Client: My target is a GAF domain-containing protein from Streptomyces: MIRRLGIPITADTFFDDLATEMATQTGFLYGMVNLFLAEQTFVGLHNPPADSGHLIVGRTMSREHGWCPEVVKRKKALPLPNVHASPRFSGNHVVDAVGIEAYFGAPLLHQESGIVLGTVCVIDPDRRPLSDARRLRDVVLSGSDTAMRSIAAGVPTH

The starting minibinder is: NREAVAEELIKEYGSQLSDPKVRKEFIEMVEDVFEDMEAEDEDEFEKQIEALKSDLRDYVKERQ

Co-folded model of the target and the binder:
């Protein structure tokens, strides 16, 4: 699917900007866009400032992102305002490495085929109140829609 | 039975919220959690419910 649409398989300024927008709208330190490609790299990535004291996530860490399989399987948003509330979602390398307490992810779902082309997500070391979960989910769902419109239009980069 | 558990939590914690608007938002929030919940077995479900109860207690306390 991804190759048939002519989508870049590497980092892309548009997807980096999308990751940053999601992180900004949620107040989360990290934003990510992952396309399921052979290399398993983040095509979009937002990190906190390098001088913040927080760990900087590398683009190759996408293949160690254990939350993607669950988002793919459920084909809908995965809202985890507290990742430790769900034992099945522990053990993610990125979560463990950066001490993540909150995760909100959404699938890049191709509606006509039902195929999940990738994921978008935001992650943060601070857990979030349950009352904010709907808003945070809507941000990543909106980010997923934006990414899918770009993929469907065949627009490569800015 | 997920629906029964959701109704019981809504009754128990929602009754502690006096503002009808807040109670409506609370109900929708609990329903969203159960719609999104995934559990492979009873053990995993029970752990998620215990964590949810802790969050609901915090929610109600902050809105007293």
């Amino acid at each position: 699917m991804i190759r048939r649409l002519g989508i870049p398989i590497t980092a892309d300024t548009f997807f980096d900007d999308l990751a940053t927008e999601m992180a900004t709208q949620t107040g989360f330190l990290y934003g990510m866009v992952n396309l399921f490609l052979a290399e398993q790299t983040f095509v979009g990535l937002h990190n906190p400032p390098a001088d913040s004291g927080h760990l900087i996530v590398g683009r190759t860490m996408s293949r160690e992102h254990g939350w993607c399989p669950e988002v793919v399987k459920r084909k809908k948003a995965l809202p985890l305002p507290n990742v430790h509330a769900s034992p099945r979602f522990s053990g993610n390398h990125v979560v463990d490495a950066v001490g993540i307490e909150a995760y909100f992810g959404a699938p890049l779902l191709h509606q006509e085929s039902g195929i999940v082309l990738g994921t978008v997500c935001v992650i943060d070391p601070d857990r979030r109140p349950l009352s904010d979960a709907r808003r945070l989910r809507d941000v990543v769902l909106s980010g997923s829609d934006t990414a899918m419109r770009s993929i469907a239009a065949g627009v490569p980069t800015h | 039975n997920r629906e029964a558990v959701a109704e019981e939590l809504i009754k128990e914690y929602g009754s502690q919220l006096s503002d009808p608007k807040v109670r409506k938002e609370f109900i929708e929030m609990v329903e969203d959690v159960f719609e999104d919940m995934e559990a492979e077995d009873e053990d995993e479900f029970e752990k998620q419910i215990e964590a949810l109860k802790s969050d609901l207690r915090d929610y109600v306390k902050e809105r007293q």

What does the site look like?

Consultant: It is rich in positive charge. Target K73, R74, R88, R127 and R134 pair with acidic residues on the binder's second and third helices and the loop between them, while target P79, A85 and L130 offer nonpolar surface. The binder has 64 residues, and every target residue we discuss is numbered 70 or above. All structures and binding effects here are computed, not measured. Each variant is compared with the template, the best design so far.

Client: What happens with E38K, E44Y and D55N?

Consultant: These binder acids form salt bridges with target R74, R88 and R127, respectively, though E38 also lies near the like-charged E70. The variant is predicted to impair binding. It has no reliable placement, and giving up acids at a basic site is a plausible cause.

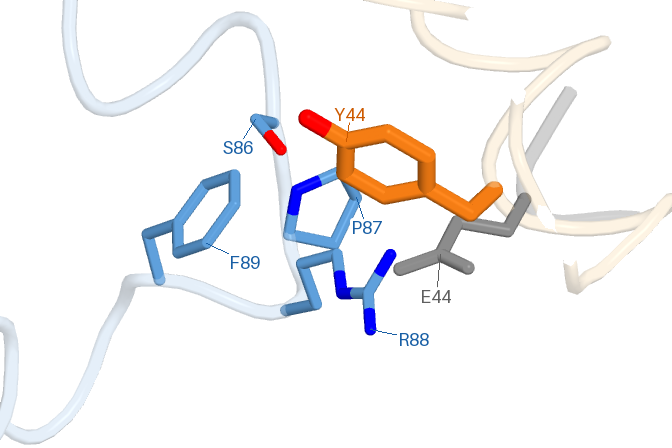
E44Y overlaid on the template's pose near target S86 to F89, with the old side chain gray, the new one orange and target residues blue. The close-ups each come from a single predicted structure, whose polar contacts are dashed; only those that persist from model to model count as bonds in the text.

Client: How about M29Y, E44A and L56W?

Consultant: Binder M29 rests against target L130 and S131, E44 pairs with R88, and L56 grazes L130. The predicted effect is negative, and the binding geometry is uncertain. Alanine cannot keep the salt bridge, and the larger rings may crowd L130.

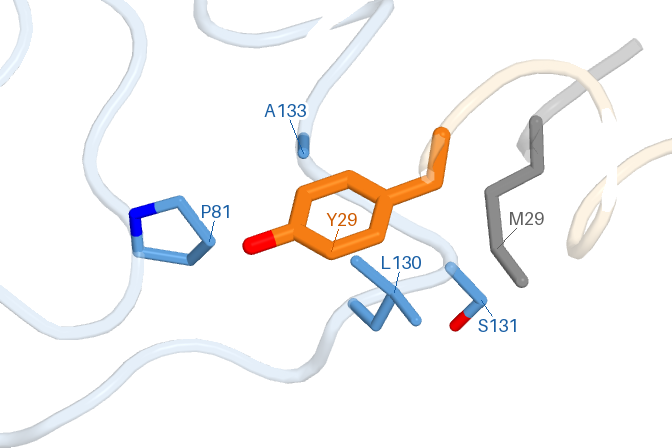
M29Y beside target P81, L130, S131 and A133.

Client: And E35D, D36T and L56K?

Consultant: On the second helix, E35 brushes target K76, while D36 makes a backbone hydrogen bond to R74 and lies against P79. L56 is at the edge of L130. Together the substitutions are predicted to destabilize the complex. The new contacts are unresolved, but less negative charge may suit this site poorly.

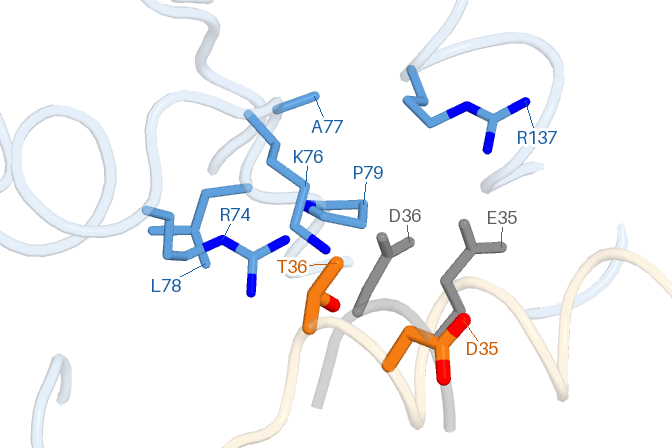
D36T and E35D with target R74, K76, P79 and R137.

Client: What do E35P, E38A and L52Y do?

Consultant: Binder E35 and L52 lightly touch target K76 and L130, respectively, and E38 pairs with R74. This combination is predicted to impair binding, with no dependable pose. Proline may distort the second helix, though its effect cannot be separated from the others.

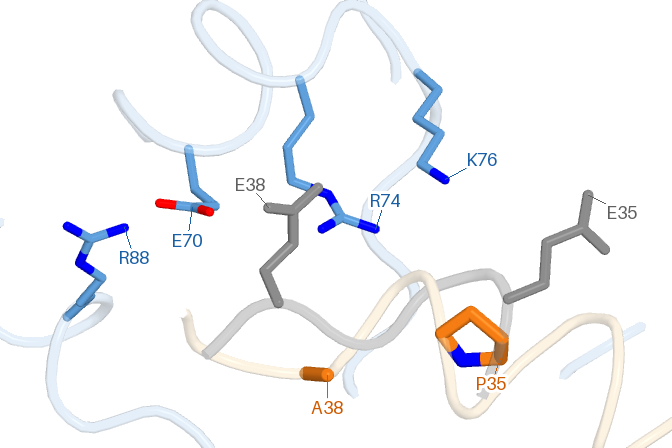
E38A and E35P near target E70, R74, K76 and R88.

Client: What about E7K, Q16K and L56I?

Consultant: E7 and Q16, on the first helix, have no lasting target contact, and L56 only skims L130. The predicted effect is negative. The binder's placement becomes uncertain, and the old contacts do not explain why.

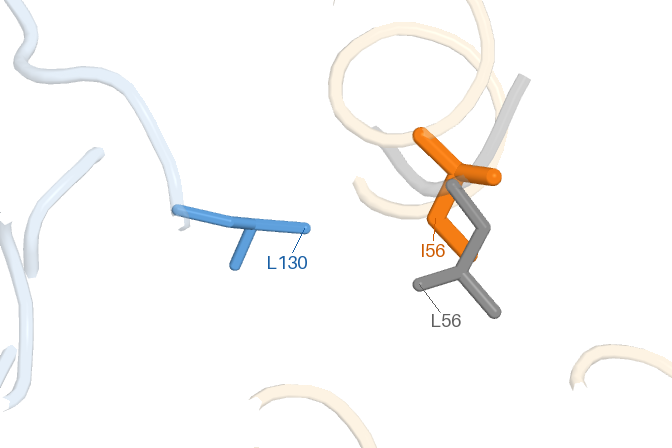
L56I next to target L130.

Client: Suppose the substitutions are E35D, E38Y and D55L?

Consultant: Binder E35 grazes target K76, while E38 and D55 pair with R74 and R127. The variant is predicted to destabilize the complex. No trustworthy arrangement emerges, so I can only infer that tyrosine and leucine fail to compensate for the lost charge pairing.

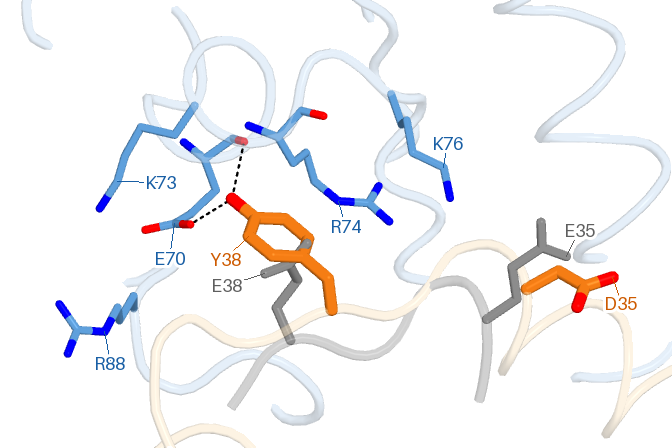
E38Y and E35D among target E70, K73, R74, K76 and R88.

Client: How do D32Q, D36L and Q48F fare?

Consultant: Binder D32 forms a salt bridge with target R134, D36 meets R74 and P79, and Q48 just reaches A85. They are predicted to impair binding. The pose is doubtful, but neutral glutamine cannot sustain a salt bridge, which may contribute.

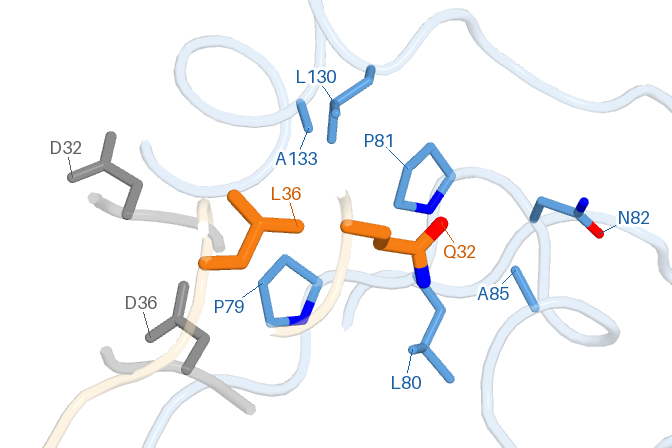
D36L and D32Q with target P79, A85, L130 and A133.

Client: And D36G, A51V and R63N?

Consultant: Binder D36 contacts target R74 and P79, A51 sits against A85, and R63 brushes S131. Here the predicted effect is negative, without a settled pose. Glycine might loosen the helix, or valine might be too bulky beside A85.

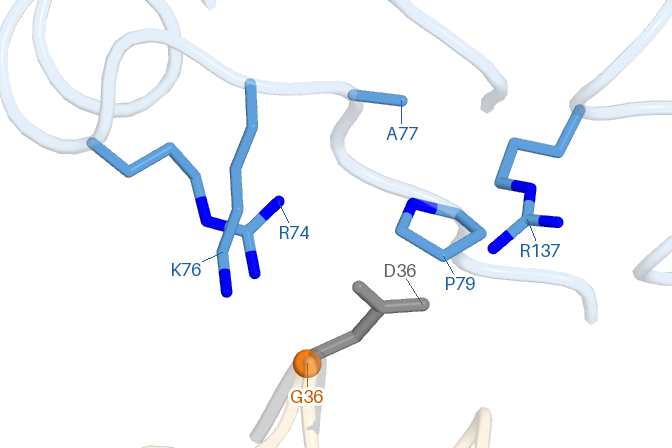
D36G overlaid on the template's pose near target R74, A77, P79 and R137.

Client: What follows from M29Y, E35K and E44Y?

Consultant: Binder M29 lies against target L130 and S131, E35 is near K76, and E44 pairs with R88. The set is predicted to destabilize the complex. Its contacts cannot be assigned, but removing the R88 partner and placing lysine near K76 could both be unfavorable.

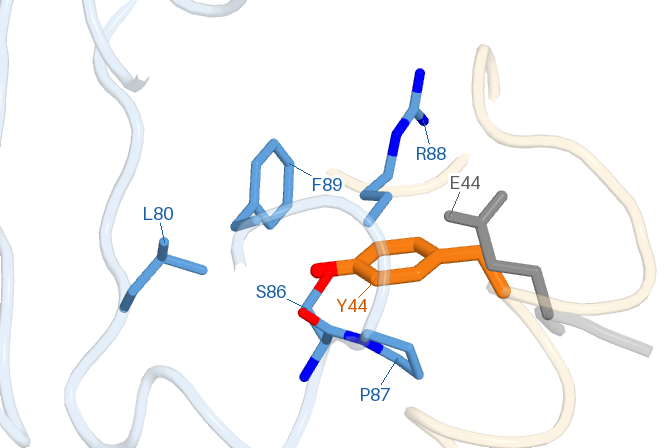
E44Y overlaid on the template's pose near target L80, P87, R88 and F89.

Client: What about I27T, E38S and Q48M?

Consultant: Binder I27 has no persistent contact, E38 lies by target R74 and E70, and Q48 grazes A85. Predicted binding is essentially unchanged, so the starting design remains the template. S38 hydrogen-bonds to E70 and R88, M48 leans on P87, and T27 stays out of contact. These gains may offset the lost R74 salt bridge, suggesting that position 38 need not be acidic.

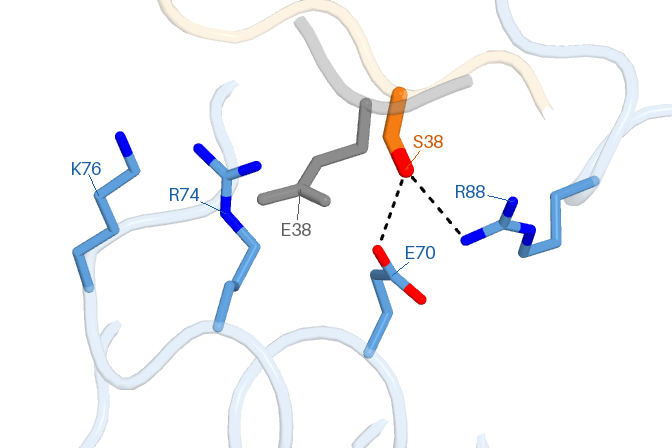
E38S with target E70, R74, K76 and R88.

Client: How about D36Y, E38P and D55E?

Consultant: Binder D36 meets target R74 and P79, E38 pairs with R74 beside the acidic E70, and D55 pairs with R127 and touches L130. This variant is predicted to improve binding greatly, and it becomes the template.

Y36 keeps the backbone hydrogen bond to R74 and spreads across A77, P79 and R137. P38 nestles against E70, L78 and F89, with a backbone hydrogen bond to R88. E55 touches L130 but loses the R127 salt bridge. Elsewhere, binder D32 gains a salt bridge with R137, while E40 comes near the like-charged E70. The rings probably cover the target's nonpolar surface better, and proline may stiffen the loop, but no substitution can take sole credit.

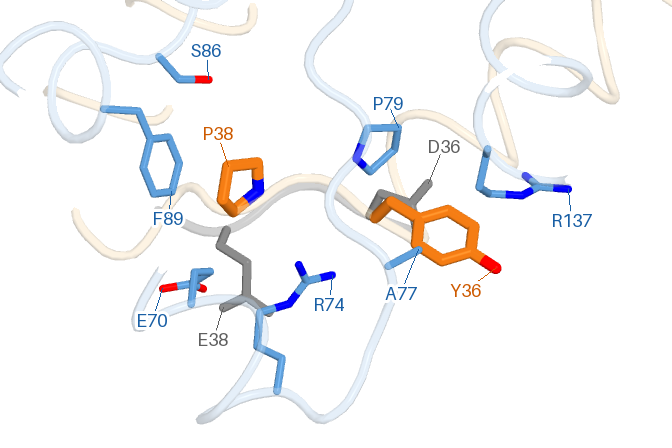
E38P and D36Y with target E70, R74, A77, P79, F89 and R137.

Client: On that template, what do D41T, K47A and Q48E do?

Consultant: D41, in the loop, has no regular partner. On the third helix, K47 rests on target P87, and Q48 lightly touches A85 and S86. The substitutions are predicted to stabilize the complex, and all are carried forward.

E48 now lies against S86 and hydrogen-bonds to it, A47 retains the P87 contact, and T41 remains unengaged. Binder P38 loses its contact with E70, as does E55 with L130. The new hydrogen bond may help, as may removing a lysine near a basic surface.

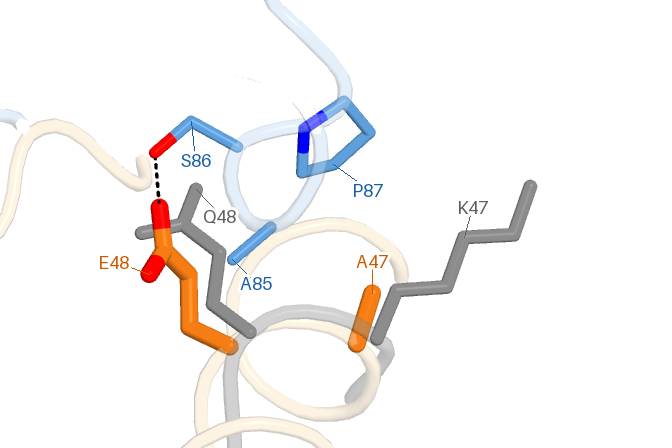
Q48E and K47A beside target A85, S86 and P87.

Client: What happens with E12K, I27T and Y36D?

Consultant: Binder E12 and I27 lack stable contacts, whereas Y36 lies across target K76, A77, P79 and R137 and hydrogen-bonds to R74. The predicted effect is negative. D36 keeps the backbone bond and the P79 contact and adds a salt bridge with R74, but the wider packing disappears, along with the bridge from binder D32 to R137. That suggests the ring's coverage is worth more here than another charge.

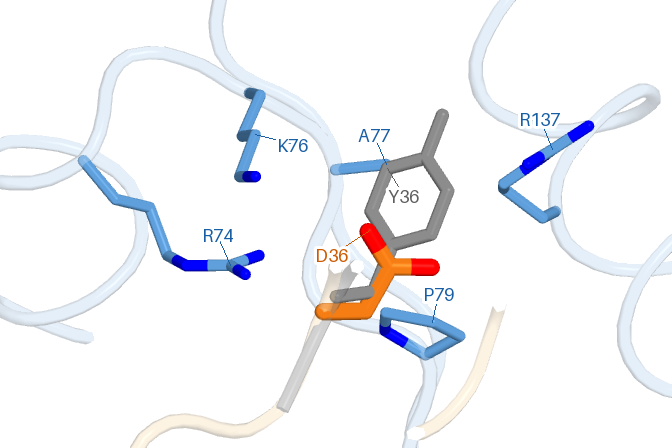
Y36D with target R74, K76, A77, P79 and R137.

Client: And K11E, E28D and E62A?

Consultant: Of these, only E28 engages the target, through a salt bridge with R134. The predicted effect is about neutral, and the template stays. The shorter D28 scarcely reaches R134, so that bridge seems dispensable, perhaps because binder D32 also pairs with this arginine.

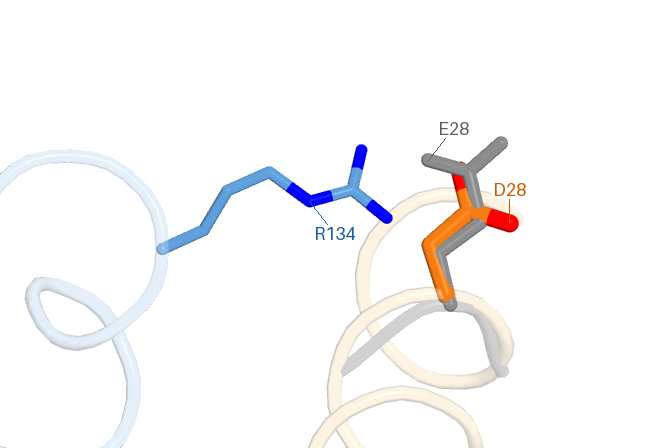
E28D next to target R134.

Client: How do D32T, V33I and E40T fare?

Consultant: Binder D32 pairs with target R134 and R137, V33 touches L130, and E40 pairs with K73 and R88 near E70. The variant is predicted to destabilize the complex severely, leaving no credible pose. Threonine cannot replace those salt bridges, a likely cause, although the larger isoleucine may also matter.

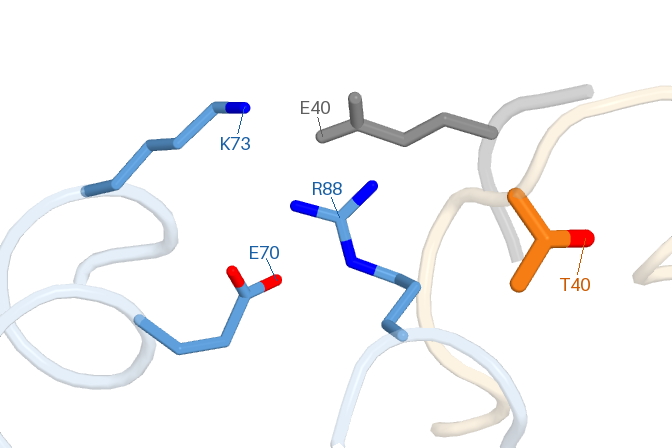
E40T overlaid on the template's pose near target E70, K73 and R88.

Client: What about A4E, Y36D and R63H?

Consultant: Binder A4 has no steady partner, Y36 bonds to target R74 and covers the patch around P79, and R63 skims S131. These substitutions are predicted to impair binding sharply. D36 keeps the backbone bond and the P79 contact and pairs with R137, but loses the ring's broader packing. Binder D32 loses R137, and Y59 and H63 are out of contact with S131, though E55 regains L130. Losing tyrosine probably hurts again, and the losses at S131 might explain the steeper decline.

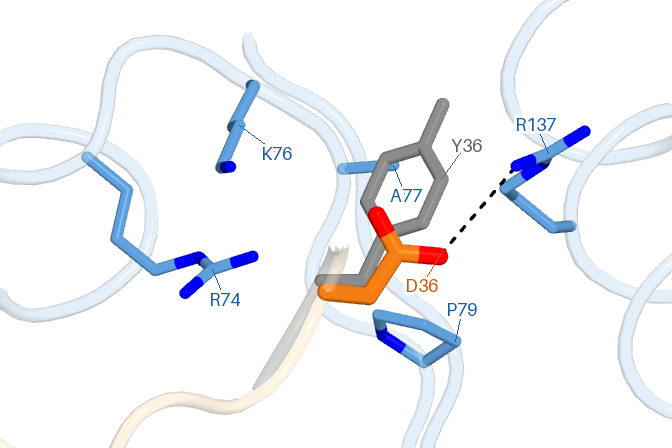
Y36D beside target R74, K76, A77, P79 and R137.

Client: And Y36L, P38W and E44W?

Consultant: Binder Y36 covers the target's P79 patch, P38 fits against L78 and F89, and E44 touches P87 and pairs with R88. The predicted effect is strongly negative. The new contacts cannot be placed reliably, but hydrophobic bulk alone seems a poor replacement for the template's shapes and charge.

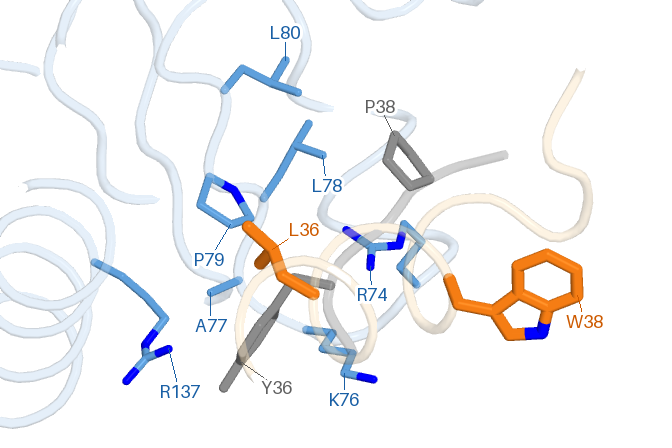
Y36L and P38W overlaid on the template's pose near target R74, L78, P79 and R137.

Client: Which design comes out best overall?

Consultant: The one carrying D36Y, E38P, D41T, K47A, Q48E and D55E. It is predicted to bind far better than the start, with a confidently modelled interface.

Its sequence is: NREAVAEELIKEYGSQLSDPKVRKEFIEMVEDVFEYMPAETEDEFEAEIEALKSELRDYVKERQ

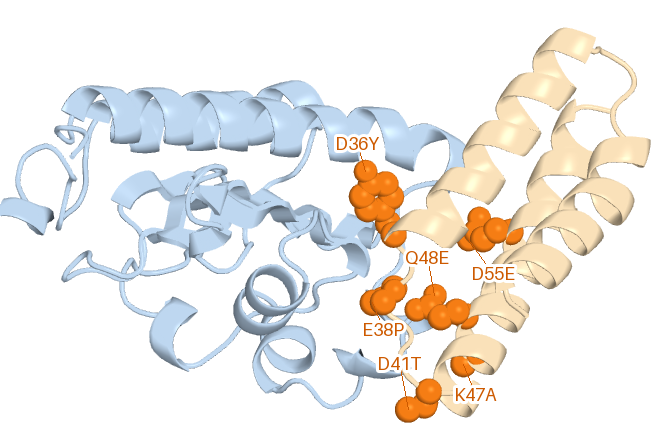
The final complex, with the target pale blue, the binder pale orange and side chains that differ from the start as orange spheres.

Client: So what does this target want from a binder?

Consultant: The predictions favor close packing flanked by acids. On the binder, that means tyrosine at 36 over target A77, P79 and R137, and proline at 38 against L78 and F89. They favor acids at 32, 40 and 44, facing R134 and R137 on one side and K73 and R88 on the other. Support comes from nonpolar M29 and V33 at target L130, Y59 at S131, small A47 and A51 at P87 and A85, and a hydrogen-bonding E48 at S86.

The salt bridges from binder positions 28, 38 and 55 appear expendable. The predictions argue against stripping the acids at 32, 40 and 44, replacing the ring at 36, or putting large aromatics at 29, 38 or 44. Because the substitutions all come in groups, each of these preferences remains an inference.